Shaping a nanobody against a MoaD/ThiS family protein

How can a binder grip a surface where oily side chains lie among charges of both signs? That is the problem posed by this site on a MoaD/ThiS family protein from the TACK group, which spans strands, a helix and a polar N-terminal tail. All structures and outcomes here are computed, with no experimental support.

Target: MREPATTDEIYVKVKFTSYLRDLIGRSDAIMKMKDGASVNDLMEILWEKWPIIGKMDLHGEGPIIILLNGKPVGRSVKLNDGDEVELIPPATGG

Starting nanobody: EVQLVESGGGLVQAGGSLRLSCAASGFTLRINDAYWYRQAPGKEREWVAAIRRRRRPTYADSVKGRFTISRDNSKNTVYLQMNSLKPEDTAVYYCNVEVTDGFGVLDDYWGQGTQVTVSS

Predicted structure:
Amino acid sequence: MREPATTDEIYVKVKFTSYLRDLIGRSDAIMKMKDGASVNDLMEILWEKWPIIGKMDLHGEGPIIILLNGKPVGRSVKLNDGDEVELIPPATGG
Amino acid sequence: EVQLVESGGGLVQAGGSLRLSCAASGFTLRINDAYWYRQAPGKEREWVAAIRRRRRPTYADSVKGRFTISRDNSKNTVYLQMNSLKPEDTAVYYCNVEVTDGFGVLDDYWGQGTQVTVSS
């Protein structure tokens, strides 16, 4: 168990589902982000770290579905400490 | 492959001191944040101390003033200096280190634990 979170930072768990697990090489990642970060901020970081995510999201494979704590959300939604974000890739056969 | 090895545990009389070490091997990344936890028999693991990059160390109330966490980044090693030990400090002590890459992705590693036993 970690020290309690500070007010400056939040921890968000990202779950890679379906064939993303194999493409990324892991089933999840814990992201240390600044308090106030949005889902969009998270997606931009993920695109930079794992370009395949950005390619799928922007280049004709269909949008990645984003679940925040099990519920579909838009990208302007603010993240909170302990949130879980699930990425569901487009059905392209994999 | 990354491994953490704790050392420095043992049996000590109340009022004594021990210095725990947690040495990281098998990786070249810097330790960003490091933590010590402990688990007494029959109890849940509890946080003891933290040293985060660019921040002052923090401690659980039960150990403040007696324990000091420190690190040597050149050796990828974290320490816990334990002074004025009490029987209630008896536990298996675990180190936990977090490595954060340039994107904020965390990977964390746990040691196997080292036994500290404080006799009255």

Numbering runs sequentially along each chain, without an antibody scheme. Changes are always in the binder, and the residues they contact belong to the target. Each variant is built on and compared with the current lead, initially the starting nanobody.

Q: Binder Y35 grazes target E3, D101 forms a salt bridge with K49, and V105 packs against M31, K49 and W50. What follows from Y to H at position 35, D to W at 101 and V to P at 105?

A: The combination is predicted to be damaging. No reliable pose emerges, perhaps because a charge pair disappears and proline constrains CDR3.

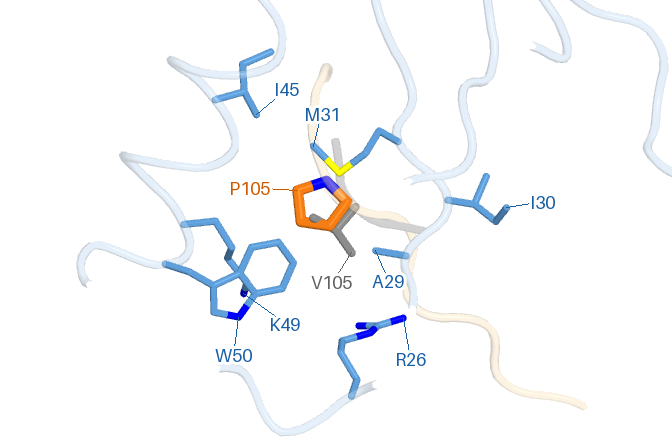
V to P at position 105 near target M31, K49 and W50, with the old side chain gray, the new orange and the target blue. These views use one predicted model apiece and draw its polar contacts as dashes; only those that persist from model to model count as bonds in the text.

Q: F103 rests on target E48 and K49, G104 and L106 make backbone hydrogen bonds with K32 and I30, and D107 pairs with R26. What about F to S at position 103, G to T at 104, L to M at 106 and D to I at 107?

A: This is predicted to be damaging, with placement uncertain. Losing both an aromatic ring and a salt bridge may contribute.

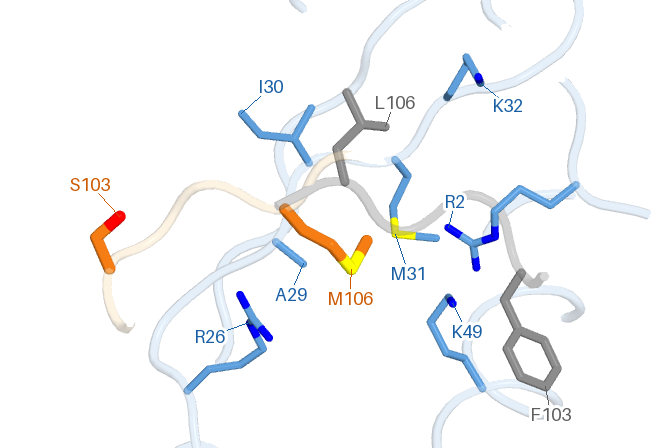
L to M at position 106 and F to S at 103, near target I30, K32 and K49.

Q: R52 pairs with target E9, T58 hydrogen-bonds to E3, and G104 meets K32 backbone to backbone. How do R to Y at position 52, T to H at 58 and G to W at 104 fare?

A: They are predicted to be damaging. Without a dependable pose, the cause stays open.

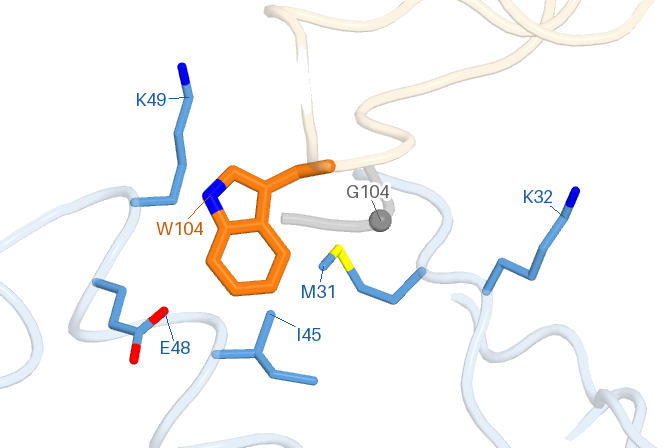
G to W at position 104, near target M31, K32 and I45.

Q: F103 lies against target E48 and K49, L106 against Y11, I30 and K32, and D108 has no steady partner. What of F to Y at position 103, L to V at 106 and D to Y at 108?

A: The set is predicted to be strongly advantageous and becomes the current lead. Y103 and V106 preserve the old contacts, while Y108 adds packing on target I30. Binder E98 gains target Y11, and R55 reaches T6. Extra packing and valine's preference for strands may help, though no change is isolated.

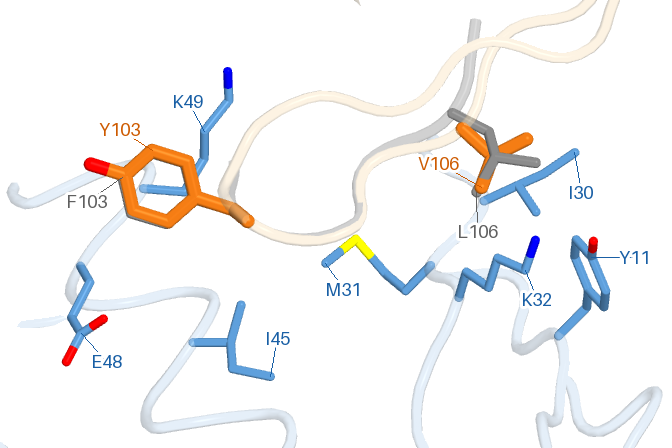
L to V at position 106 and F to Y at 103, near target Y11, I30 and K49.

Q: Y103 touches target E48 and K49, and both V106 and Y108 touch I30. What happens with Y to F at position 103, V to F at 106 and Y to G at 108?

A: The prediction is severely damaging, with no trustworthy pose. Phenylalanine may crowd position 106, while glycine removes a packing ring.

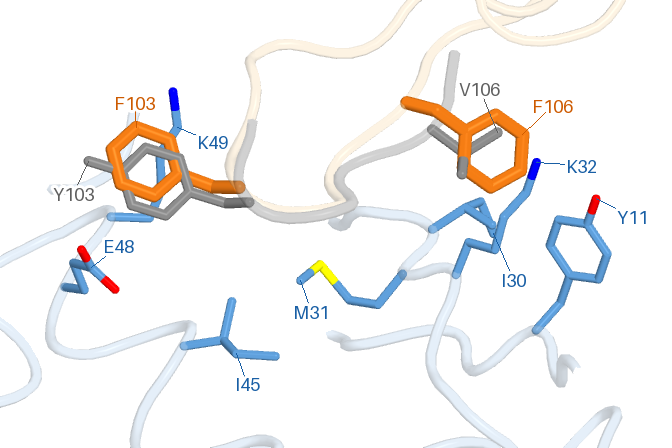
V to F at position 106 and Y to F at 103, near target Y11, I30 and K49.

Q: R55 contacts target T6 and D8, Y103 contacts E48 and K49, and V105 contacts M31 and K49. What about R to S at position 55, Y to E at 103 and V to Q at 105?

A: These are predicted to be very damaging, and the binder cannot be placed confidently. Polar replacements probably suit the two packing positions poorly.

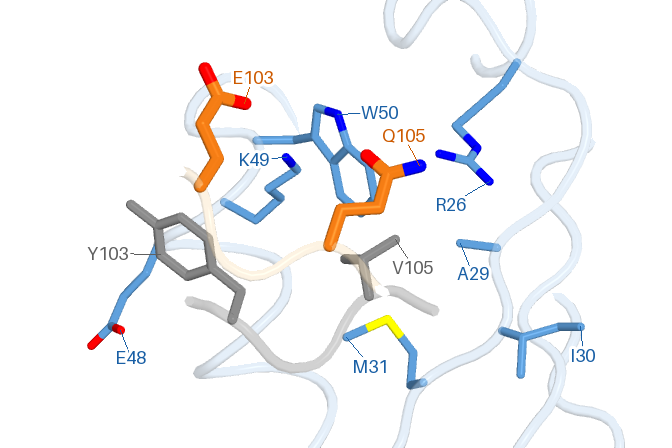
V to Q at position 105 and Y to E at 103, overlaid on the earlier design's pose near target M31, E48 and K49.

Q: A34 and P57 lack steady contacts, and T100 brushes target K32. How do A to M at position 34, P to L at 57 and T to V at 100 compare?

A: Predicted to be advantageous, this variant becomes the current lead. V100 packs on target K32, plausibly suiting lysine's hydrocarbon stem, while M34 and L57 remain without partners. Binder R52 gains T6 and R53 pairs with E9, although R55 and Y108 lose packing.

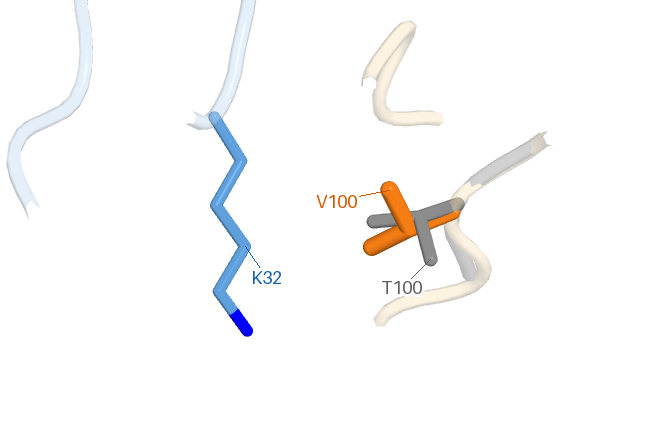
T to V at position 100, beside target K32.

Q: R56 skims target T6, V100 packs on K32, Y103 on E48 and K49, and Y108 grazes R2, Y11 and I30. What follows from R to Y at position 56, V to Q at 100, Y to Q at 103 and Y to L at 108?

A: The result is predicted to be highly damaging. L108 packs on target I30, but Q100 only brushes K32 and Q103 loses E48. Weaker cover over these long side chains may be responsible.

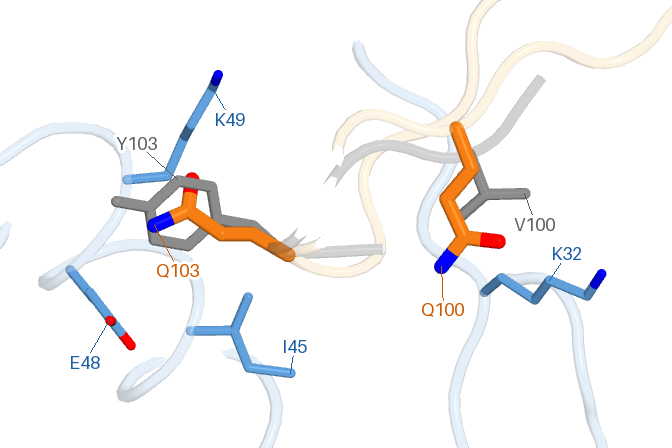
Y to Q at position 103 and V to Q at 100, near target K32, E48 and K49.

Q: D33 forms a salt bridge with target K32, while L29, R55 and V99 have no steady partners. What of L to V at position 29, D to N at 33, R to G at 55 and V to I at 99?

A: Together they are predicted to be advantageous and give the new current lead. N33 only grazes target Y11 and K32, the other three make no steady contact, and binder R53 loses E9. These contacts do not explain the gain.

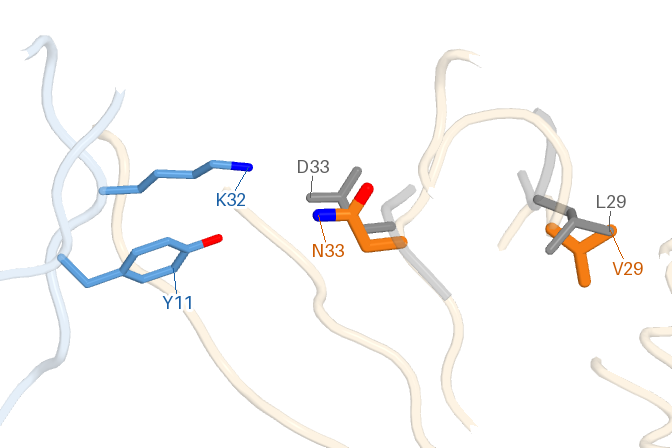
D to N at position 33 and L to V at 29, with target Y11 and K32.

Q: R53 has no steady partner, D101 pairs with target K49, and G104 bonds to K32's backbone. What about R to S at position 53, D to I at 101 and G to E at 104?

A: A strongly damaging effect is predicted. E104 keeps the backbone bond, but I101 trades the salt bridge for a backbone hydrogen bond. Binder V100, V105 and V106 each lose a packing partner, suggesting a shifted loop despite new contacts with target E9 and W50.

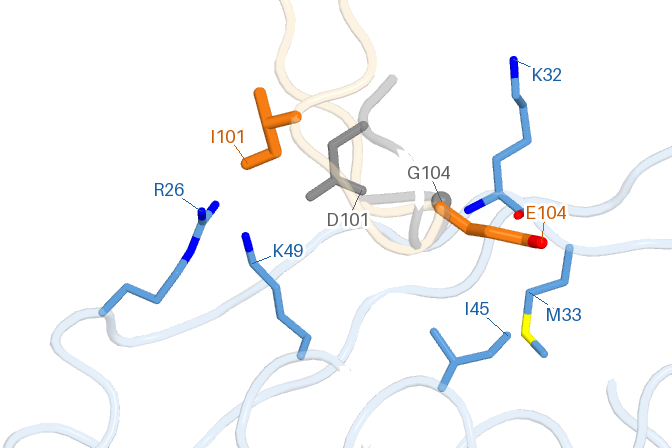
G to E at position 104 and D to I at 101, near target K32, I45 and K49.

Q: Y103 leans on target E48 and K49, V106 on Y11, I30 and K32, and D107 pairs with R26. How do Y to F at position 103, V to F at 106 and D to G at 107 fare?

A: They are predicted to be severely damaging, leaving no credible pose. Crowding at 106 and the lost charge are both plausible causes.

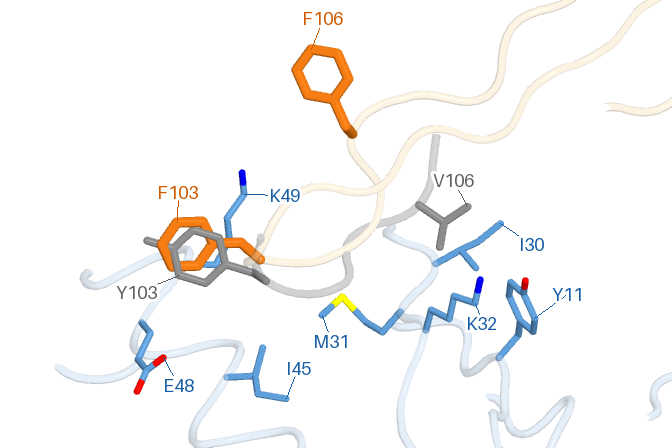
V to F at position 106 and Y to F at 103, overlaid on the earlier design's pose near target Y11, I30 and K49.

Q: Y35 grazes target E3, Y103 packs on E48 and K49, and D107 pairs with R26. What happens with Y to L at position 35, Y to F at 103 and D to G at 107?

A: This is predicted to be very damaging. L35 and F103 retain their contacts, whereas G107 has none. The missing salt bridge is a suspect, though tyrosine's hydroxyl may also matter.

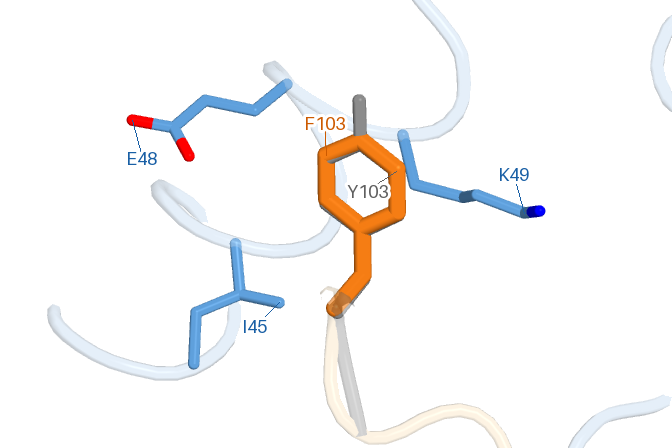
Y to F at position 103, near target I45, E48 and K49.

Q: Y35 brushes target E3, R52 now pairs with E3, R56 hydrogen-bonds to T6, and Y103 covers E48 and K49. What of Y to W at position 35, R to N at 52, R to Y at 56 and Y to H at 103?

A: The variant is predicted to be damaging. H103 keeps its partners and W35 reaches target M1 and R2, but both arginine bonds vanish and binder W47 loses M1, R2 and P4. The grip on the tail probably loosens.

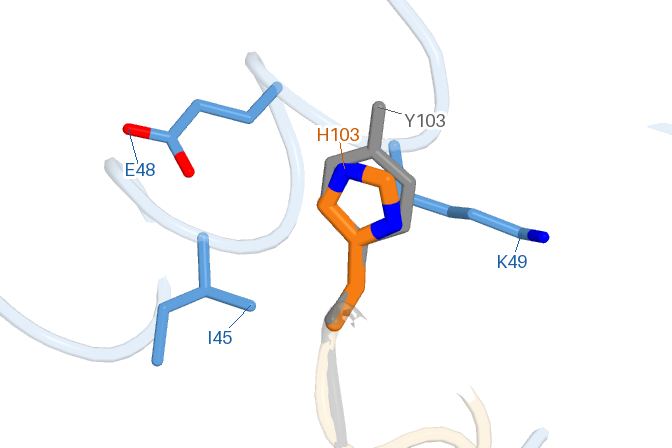
Y to H at position 103, near target I45, E48 and K49.

Q: D101 and Y103 both contact target K49, and G104 bonds to K32's backbone. What about D to S at position 101, Y to F at 103 and G to L at 104?

A: The changes are predicted to be highly damaging, and no pose is convincing. Lost charge pairing or reduced backbone freedom could contribute.

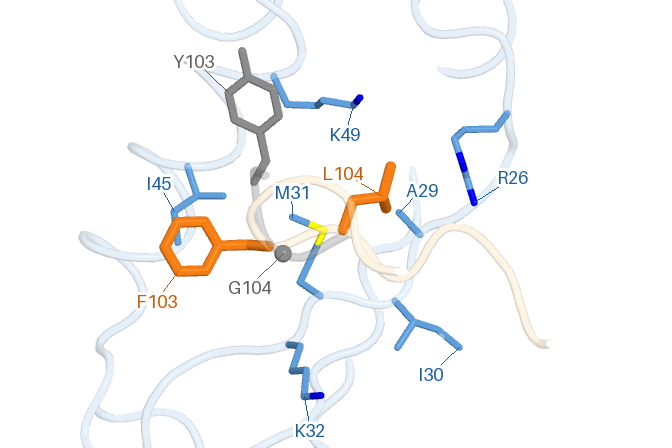
G to L at position 104 and Y to F at 103, near target M31, K32 and K49.

Q: N33 skims target Y11 and K32, T58 hydrogen-bonds to E3, and D101 pairs with K49. What follows from N to Y at position 33, T to P at 58 and D to W at 101?

A: A damaging outcome is predicted. Y33 makes only glancing contacts, P58 cannot donate the hydrogen bond, and W101 finds no steady partner. Added bulk apparently fails to replace the polar links.

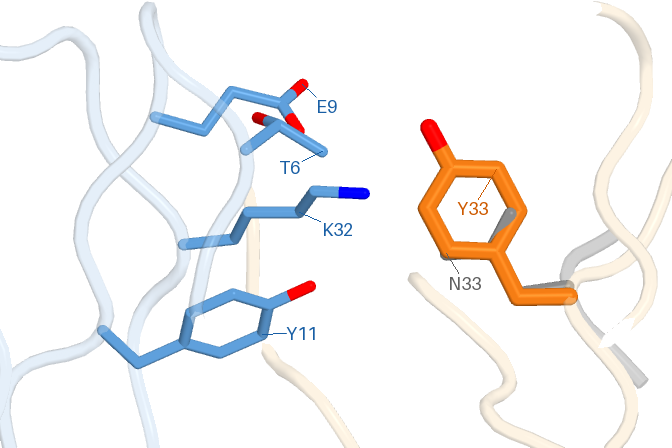
N to Y at position 33, near target E9, Y11 and K32.

Q: R56 bonds to target T6, T58 to E3 and D107 to R26, while Y103 covers E48 and K49. How do R to P at position 56, T to S at 58, Y to N at 103 and D to V at 107 compare?

A: They are predicted to be damaging. N103 holds only target K49 and the other three lose steady contact, so the cost is probably shared.

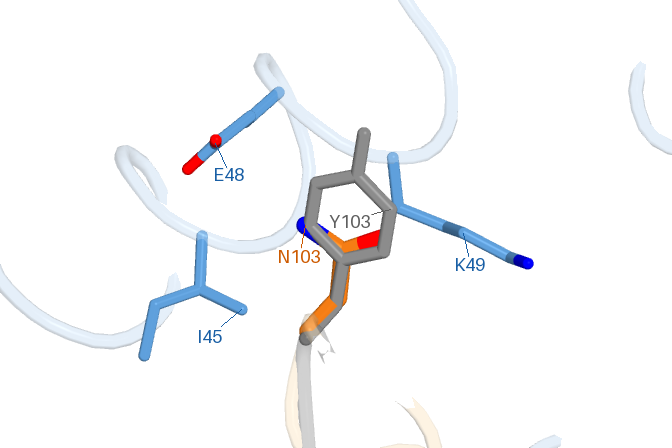
Y to N at position 103, near target I45, E48 and K49.

Q: R56 bonds to target T6, T58 to E3, and E98 to both Y11 and K32. What of R to L at position 56, T to E at 58 and E to L at 98?

A: The trio is predicted to be severely damaging. All those bonds disappear, L98 packs on target E3 instead, and binder W47 loses much of the tail. E58 may also repel E3.

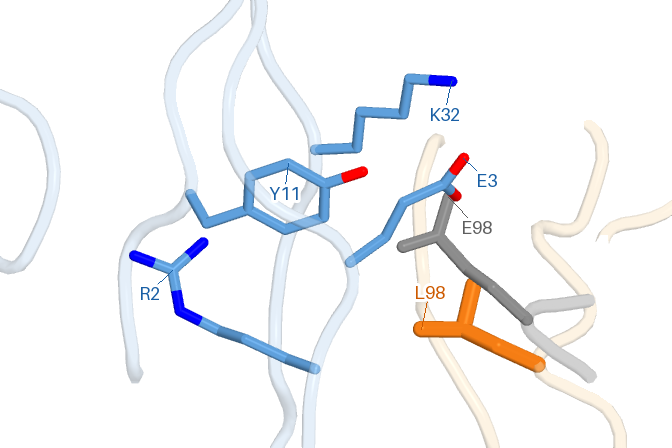
E to L at position 98, near target E3, Y11 and K32.

Q: R56 bonds to target T6, G104 to K32's backbone, and D107 to R26. What happens with R to S at position 56, G to R at 104 and D to N at 107?

A: This is predicted to be damaging. R104 keeps the backbone bond and adds contacts with target K32 and I45, but S56 loses T6 and N107 merely brushes R26. Those losses seem to outweigh the additions.

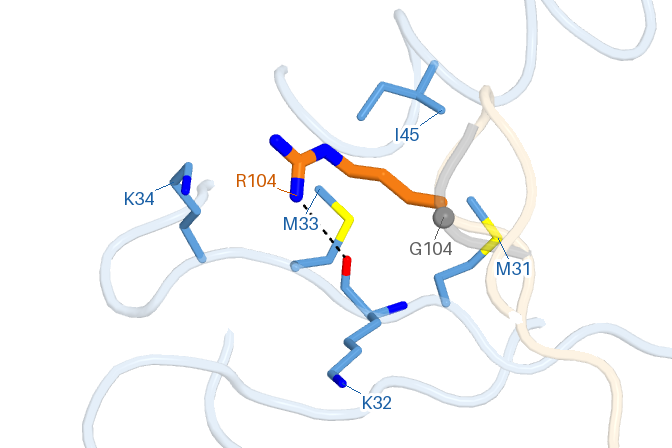
G to R at position 104, near target M31, K32 and I45.

The best design overall is the lead carrying V29, N33, M34, G55, L57, I99, V100, Y103, V106 and Y108. Its modelled interface is confident and predicted to be far better than the starting one.

Final nanobody: EVQLVESGGGLVQAGGSLRLSCAASGFTVRINNMYWYRQAPGKEREWVAAIRRRGRLTYADSVKGRFTISRDNSKNTVYLQMNSLKPEDTAVYYCNVEIVDGYGVVDYYWGQGTQVTVSS

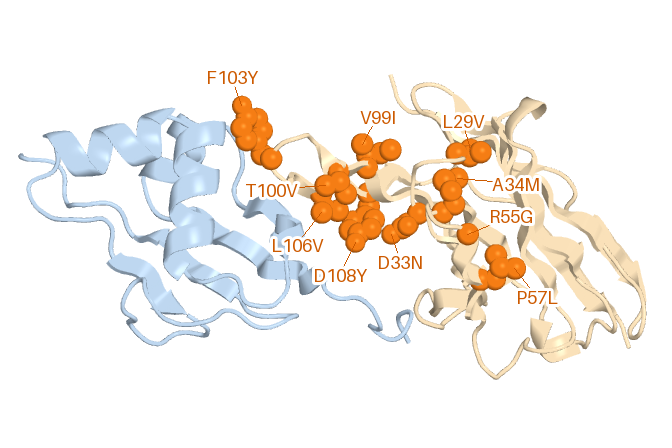
The final complex, with the target pale blue, the binder pale orange and side chains that differ from the start as orange spheres.

The predictions favor a CDR3 whose backbone pairs with target I30 and K32 through binder positions 106 and 104. They favor glycine at 104, compact nonpolar valines at 100, 105 and 106, and tyrosines at 103 and 108, covering target Y11, I30, M31 and the stems of K32, E48 and K49. Acidic binder residues meet the positive charges: E98 with K32, D101 with K49 and D107 with R26. Binder W47 packs along the target's tail, where R52 and T58 bond to E3 and R56 to T6.

Since every variant combines changes, individual preferences remain inferences. With that caution, the predictions argue against removing those three acids, placing a large ring at 106, substituting polar side chains at the packing positions, or giving up the bonds to the tail.